User: The target is aspartyl/glutamyl-tRNA(Asn/Gln) amidotransferase subunit B from ecological metagenomes, possibly a single domain: MWSTGKDAEAIVKEKGMVQISDASEITGIIDKVIADNPQSVADFKAGKEKAIGFLVGQIMKQTKGRANPEMVNKLLRERL

The starting nanobody, numbered sequentially: EVQLVESGGGLVQAGGSLRLSCVASGITLGDYMMAWYRQPPGNERDWVATIDGGETYYADSVKGRFTVSRDNAKNTLYLQMNSLEPEDTATYYCWDAENLIWGQGTLVTVSS

In silico complex, binder last:
């Protein structure tokens, strides 16, 4: 028995999420991932190029997938 | 070895619907963050939708038309795509935040 008179209407206001394009938001997340993963940073600087993929993945995880992975890779390489 | 395999792509007319699947092997999916991306021809990979625990997030361009979900009993992530437009034409990829891996992609072509 359905007794309420309002509203599925909240679903219509589903959050619009945009892809992250603000460099300052991504840069802060990059810095945190670098600080939190010193071994991967050391591996990359020692020539283990595949370590960059792990760091990119961690950044994308913290952005809830909203970051463009190509932009993240570019910015991360600029800061390593 | 852990793999993600997308399927369900194909040719569909504008206004139509498709359901994409991303089947995980070598792991059991849980409440881990997973996401869908798409790469239109000649362009960069764009974010489409994310599922993280019980929460879902959508790019503005697909909000209200696409629904991301998962079925842990089938070890599968889904993307239900409704009201498709030619601009939705792309290769669609799933991504697994826990294992940091991409699928190989499935092509969706929307004709007018």
């Amino acid at each position: 028995m359905w007794s309420t008179g309002k509203d599925a209407e909240a679903i219509v206001k589903e959050k619009g999420m945009v892809q992250i394009s603000d460099a300052s938001e991504i840069t802060g997340i990059i810095d945190k991932v670098i600080a939190d993963n010193p071994q991967s940073v050391a591996d990359f600087k020692a020539g283990k190029e595949k370590a960059i993929g792990f760091l990119v993945g961690q950044i994308m995880k913290q952005t809830k997938g909203r970051a463009n992975p190509e932009m993240v890779n570019k910015l991360l390489r600029e800061r390593l | 070895e852990v793999q993600l395999v997308e399927s369900g792509g194909g040719l569909v007319q504008a206004g139509g619907s498709l359901r994409l699947s991303c089947v995980a092997s070598g792991i059991t999916l849980g409440d881990y963050m997973m996401a869908w991306y798409r790469q239109p021809p000649g362009n960069e990979r764009d974010w489409v939708a994310t599922i993280d625990g019980g929460e879902t997030y959508y790019a503005d361009s697909v909000k209200g038309r696409f629904t991301v979900s998962r079925d842990n009993a089938k070890n599968t992530l889904y993307l239900q795509m409704n009201s498709l437009e030619p601009e939705d034409t792309a290769t669609y990829y799933c991504w697994d935040a826990e294992n940091l891996i991409w699928g190989q992609g499935t092509l969706v072509t929307v004709s007018s």

Reply: All structures and changes in binding here come from computation, not measurement.

User: The first variant has A97Q and E98Q in the binder's CDR3. A97 touches target K61, and E98 forms a salt bridge with it. What happens?

Reply: Predicted binding holds level. Q97 contacts target G57 and K61, while Q98 has no steady partner. Binder D52 picks up a salt bridge to K61, perhaps compensating.

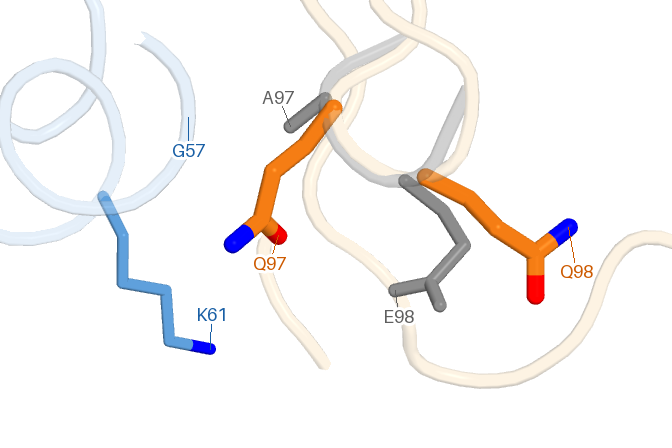
A97Q and E98Q near target G57 and K61, with old side chains gray, new ones orange and target residues blue. In every panel, a dashed line is a polar contact in that particular model; the description keeps to bonds found in a majority of the models.

User: What about A97V with L100G? L100 rests on target F54 and G57.

Reply: This is expected to be a weaker binder. No reliable pose emerges, so the cause is uncertain, though glycine removes a hydrophobic side chain from the interface.

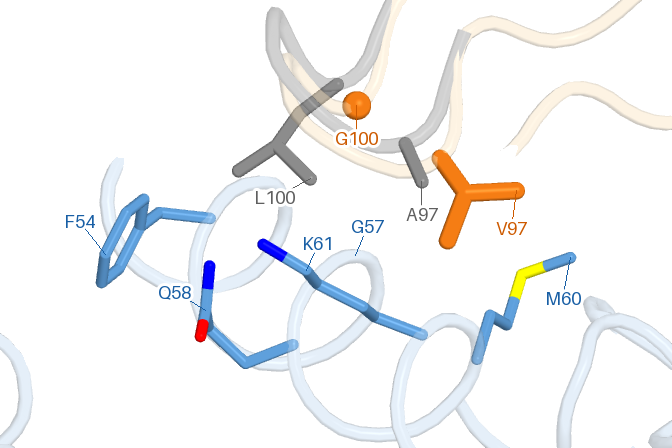
A97V and L100G beside target F54, G57 and K61.

User: And M33L in CDR1 with Y58H in CDR2? M33 touches target K61 and K64, and Y58 touches target E14.

Reply: The predicted effect is neutral. L33 keeps only K64, and H58 grazes target G16 and M17. A new salt bridge from binder R45 to target E70 may offset the losses.

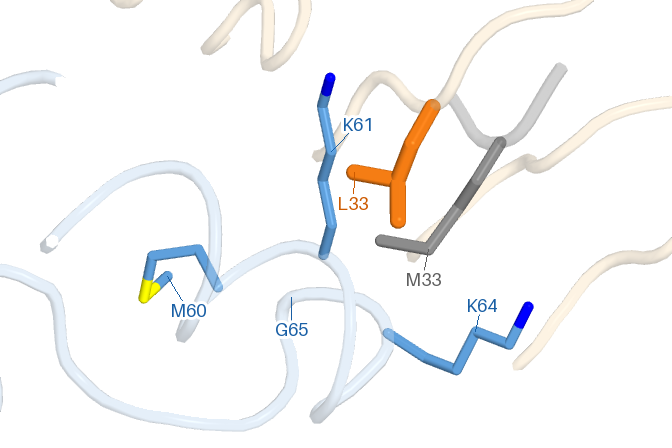
M33L near target K61 and K64.

User: Next are T50W, Y58N and L100W. In CDR2, T50 hydrogen-bonds to the backbone of target K64.

Reply: The modelled interface deteriorates, and the binder cannot be placed with confidence. Two bulky tryptophans may crowd the site, but no single swap can be blamed.

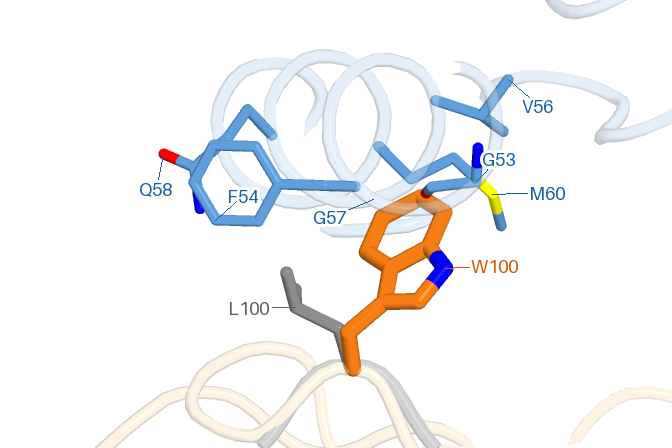
L100W beside target G53, F54 and G57.

User: How about L100Q alone, replacing the leucine against target F54 and G57?

Reply: Binding is predicted to stay about the same. Q100 lies against target G53 and V56 and hydrogen-bonds to the G53 backbone, apparently an even trade for the hydrophobic contact.

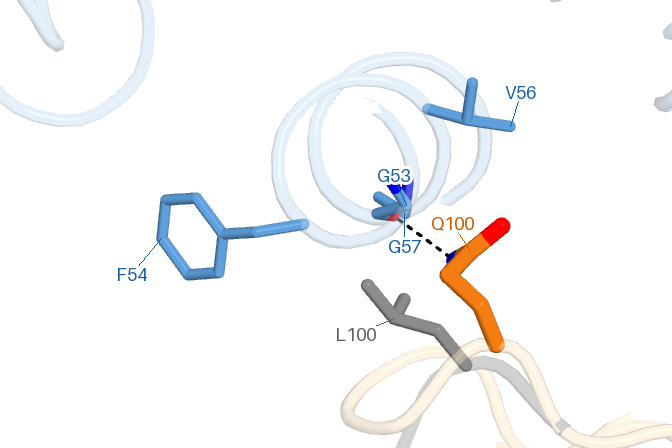
L100Q among target G53, F54, V56 and G57.

User: What of Y57K and E98K? Binder Y57 leans on target M17, and E98 pairs with target K61.

Reply: The variant is less likely to bind, by the model, and its pose is unresolved. Added positive charge may be unwelcome near the target's lysines.

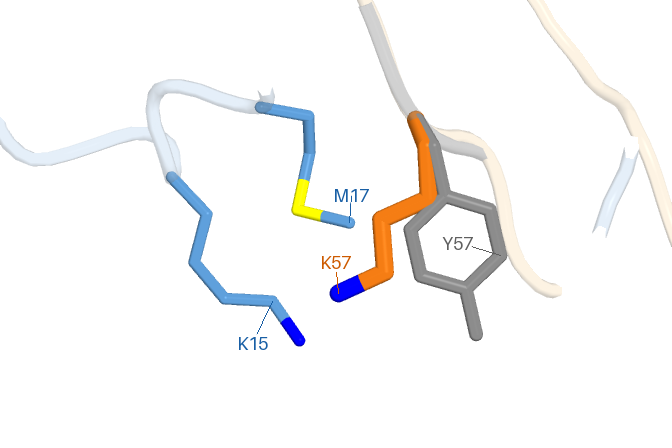
Y57K near target K15 and M17.

User: Now T56L and A97N. Binder T56 has no steady partner, while A97 touches target K61.

Reply: The pair is predicted to boost binding and becomes the parent sequence. L56 makes no lasting contact, but N97 hydrogen-bonds to the backbone of target G57, and binder D52 bridges to K61. Glycine leaves its backbone accessible to a short amide, so N97 is the likelier contributor, though it is not tested alone.

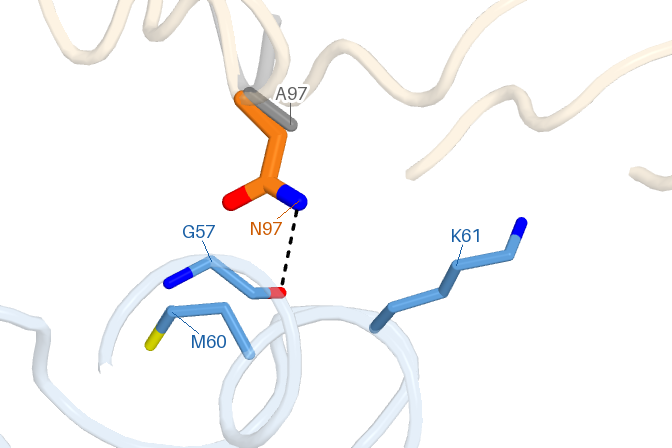
A97N beside target G57, M60 and K61.

User: Then L56I and A59I? L56 is unengaged, and binder A59 only brushes target M17.

Reply: The modelled interface improves, and both swaps carry forward. I56 reaches target V12, and I59 lightly touches target M17 and Q19. Extra hydrophobic contact may help, although it is sparse.

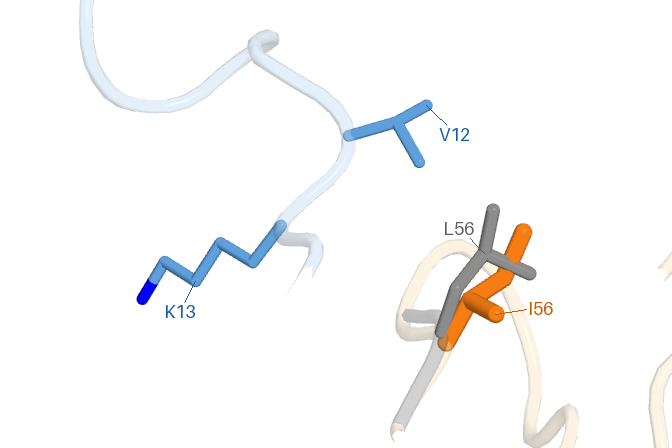
L56I near target V12 and K13.

User: What does L100I do? In this parent sequence, L100 sits against target G53.

Reply: The predicted effect is positive, so I100 joins the parent sequence. It touches the same G53, leaving the gain unexplained by contacts.

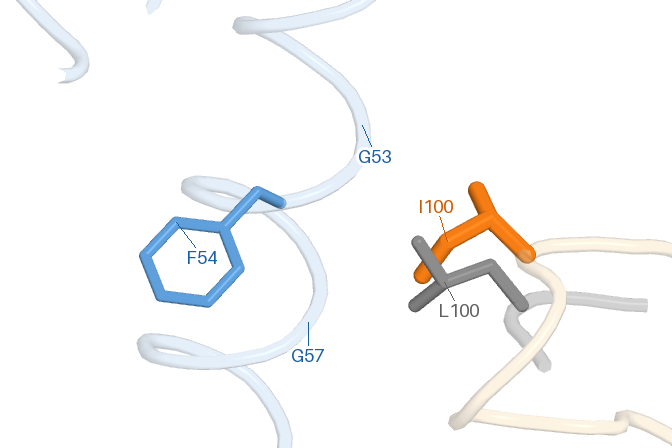
L100I beside target G53, F54 and G57.

User: And I100Q, at that same G53 contact?

Reply: Expected binding is essentially unchanged, and I100 stays. Q100 touches target G53 and V56, and binder N97 gains target M60. The position seems to accept polar as well as aliphatic side chains.

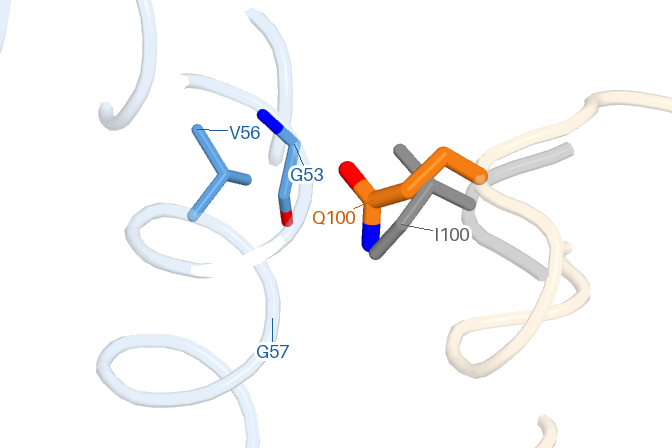
I100Q beside target G53, V56 and G57.

User: Consider M33Q, D52W and Y58V. M33 contacts target M60 and K61, D52 bridges to K61, and Y58 now shares a backbone hydrogen bond with target M17.

Reply: Together they are predicted to diminish binding sharply. Q33 touches only target K64, and W52 meets K61 without a charge to pair with it. V58 keeps the backbone bond and adds another to target K15, so the lost salt bridge and methionine packing are the likelier causes.

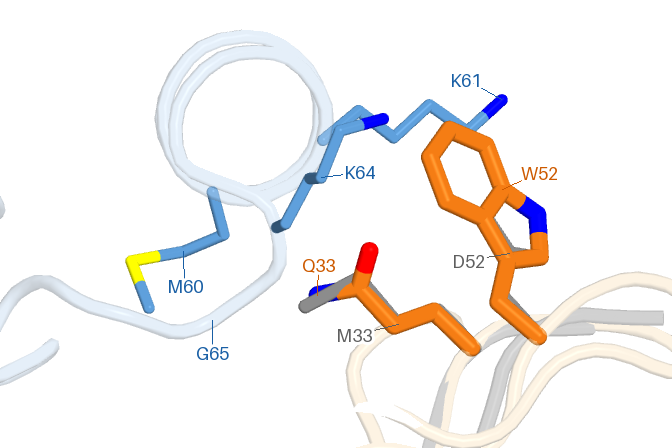
M33Q and D52W near target M60, K61 and K64.

User: What about I56T, Y58K and I100Q? I56 shows no steady contact here, Y58 bonds to the target M17 backbone, and I100 touches target G53.

Reply: This variant is expected to be a stronger binder and becomes the parent sequence. T56 is unengaged, K58 skims M17, and Q100 adds target V56. Since I100Q alone is neutral, the CDR2 swaps or the combination probably matter. Lysine might suit nearby target E14, but no salt bridge appears.

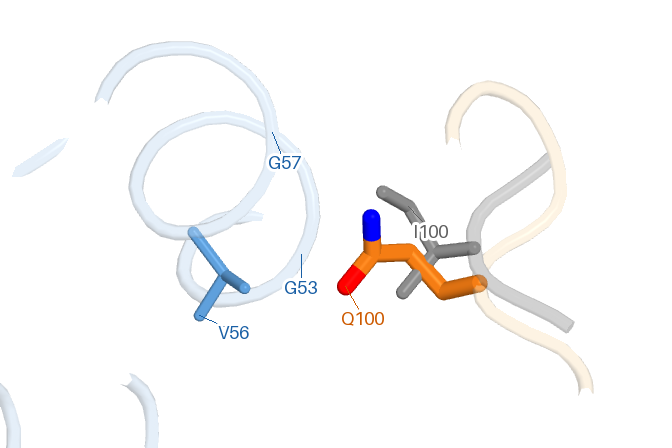
I100Q with target G53, V56 and G57.

User: Next come T56L, Y57R and K58L. T56 is free, Y57 lies against target M17 and K64, and K58 skims M17.

Reply: The modelled interface deteriorates badly. R57 keeps both contacts but puts positive charge beside K64, a plausible source of repulsion. Neither leucine finds a steady partner, and binder D60 loses its hydrogen bonds to M17.

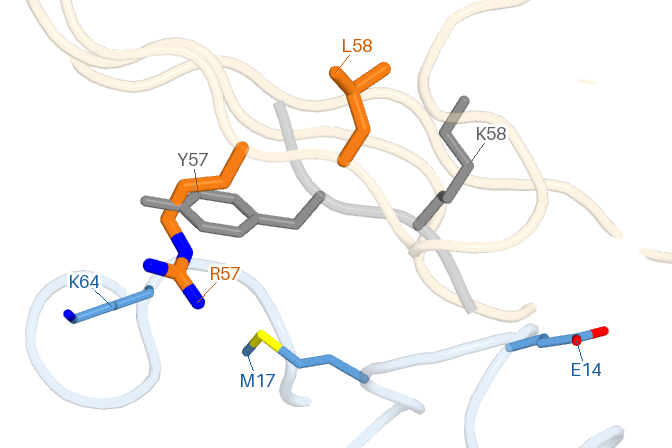
Y57R and K58L near target E14, M17 and K64.

User: And T50I with Y57S? Both old residues touch target K64, with T50 bonding to its backbone and Y57 also covering target M17.

Reply: The predicted effect is strongly negative, with no trustworthy pose. Isoleucine lacks threonine's hydroxyl and serine lacks tyrosine's ring, so either loss could be responsible.

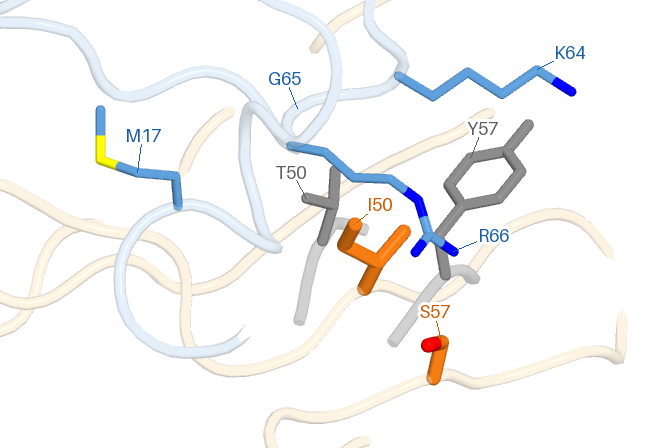
T50I and Y57S beside target M17, K64 and G65.

User: How do T56K and Q100N fare? T56 has no partner, and Q100 contacts target G53 and V56.

Reply: They are predicted to diminish binding. The shorter N100 keeps G53 but misses V56, and K56 grazes target K13, a like charge. Either could contribute.

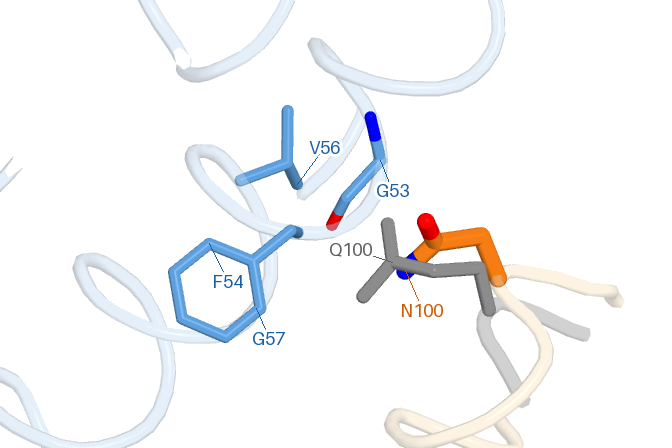
Q100N beside target G53 and V56.

User: What about Q100F alone, at those G53 and V56 contacts?

Reply: By the model, it is far less likely to bind. F100 retains only G53. Isoleucine fares well with that contact alone, so the rigid, bulky ring is probably the trouble.

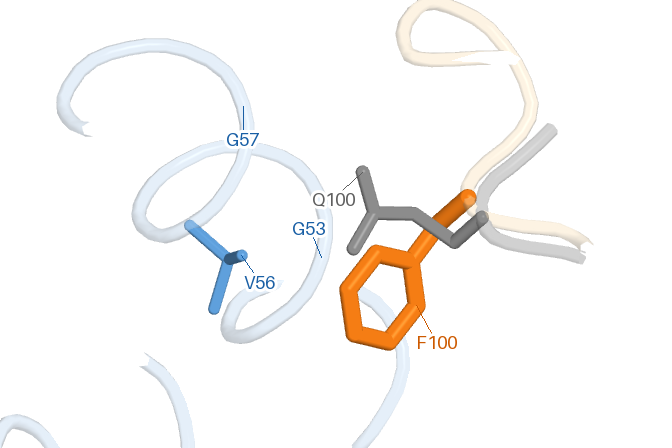
Q100F beside target G53, V56 and G57.

User: Now D52E and N97K. D52 pairs with target K61, while N97 bonds to the target G57 backbone and touches target M60.

Reply: Expect a much weaker binder, for which the model settles on no dependable pose. Both side chains grow longer, and K97 would bring positive charge near K61, but their effects cannot be separated.

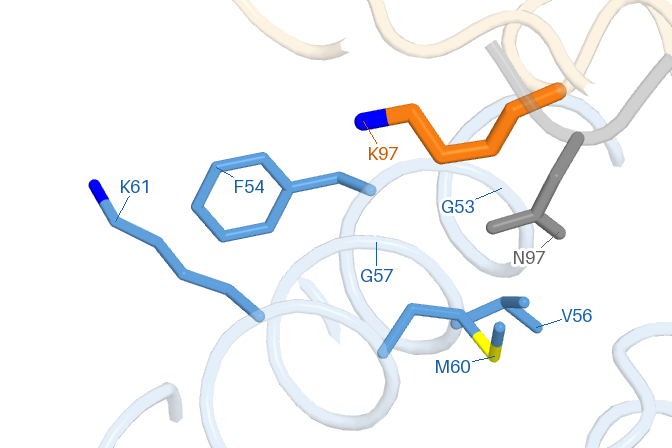
N97K near target G57, M60 and K61.

User: And K58Y with N97A? K58 skims target M17, and N97 holds target G57 and M60.

Reply: Restoring these starting residues is predicted to diminish binding greatly. Y58 still only brushes M17, but A97 loses the hydrogen bond and hardly reaches G57. The salt bridge from binder D52 to target K61 also disappears. This suggests that N97 matters, though position 58 may share the effect.

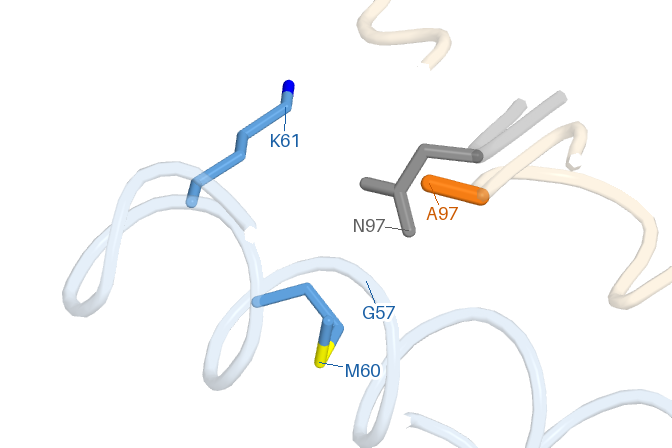
N97A beside target G57, M60 and K61.

User: Which design comes out best, and what does this target want?

Reply: The best carries Y58K, A59I, A97N and L100Q, and is expected to be a much stronger binder than the start, with a confidently modelled interface: EVQLVESGGGLVQAGGSLRLSCVASGITLGDYMMAWYRQPPGNERDWVATIDGGETYKIDSVKGRFTVSRDNAKNTLYLQMNSLEPEDTATYYCWDNENQIWGQGTLVTVSS

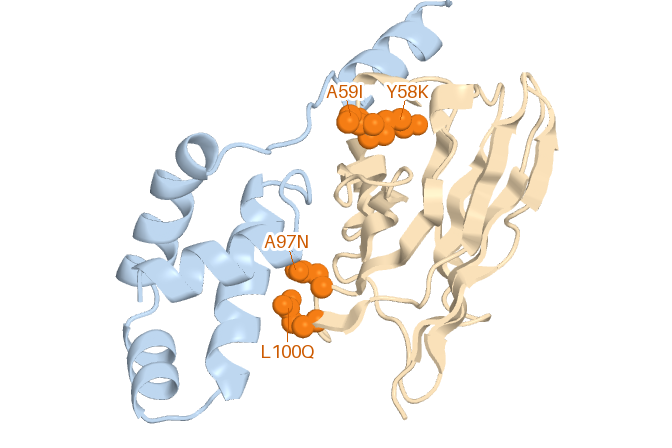
The final complex, with the target pale blue, the binder pale orange and changed side chains as orange spheres.

Along the target's G53 to K61 helix, the predictions favor a short amide at binder 97 for the G57 backbone, aspartate at 52 to pair with K61, and methionine at 33 against M60 and K61. Position 100 prefers glutamine or isoleucine beside G53.

At the target's loops, they favor keeping binder T50, whose hydroxyl can bond to the K64 backbone, and aromatic Y57 over M17 and K64. The binder's framework also carries much of the interface, though it is never varied: Y37, R45, W47 and D60 hydrogen-bond to the target, while W102 joins CDR3's W95 against target P69. Binder K58 and I59 arrive in favorable variants, without a clear contact to explain them.

The predictions disfavor an aromatic ring at binder 100. Less certainly, because those swaps come in groups, they argue against bulky replacements at 50 and 52, and against positive charge at 57, 97 or 98, near the target's lysines.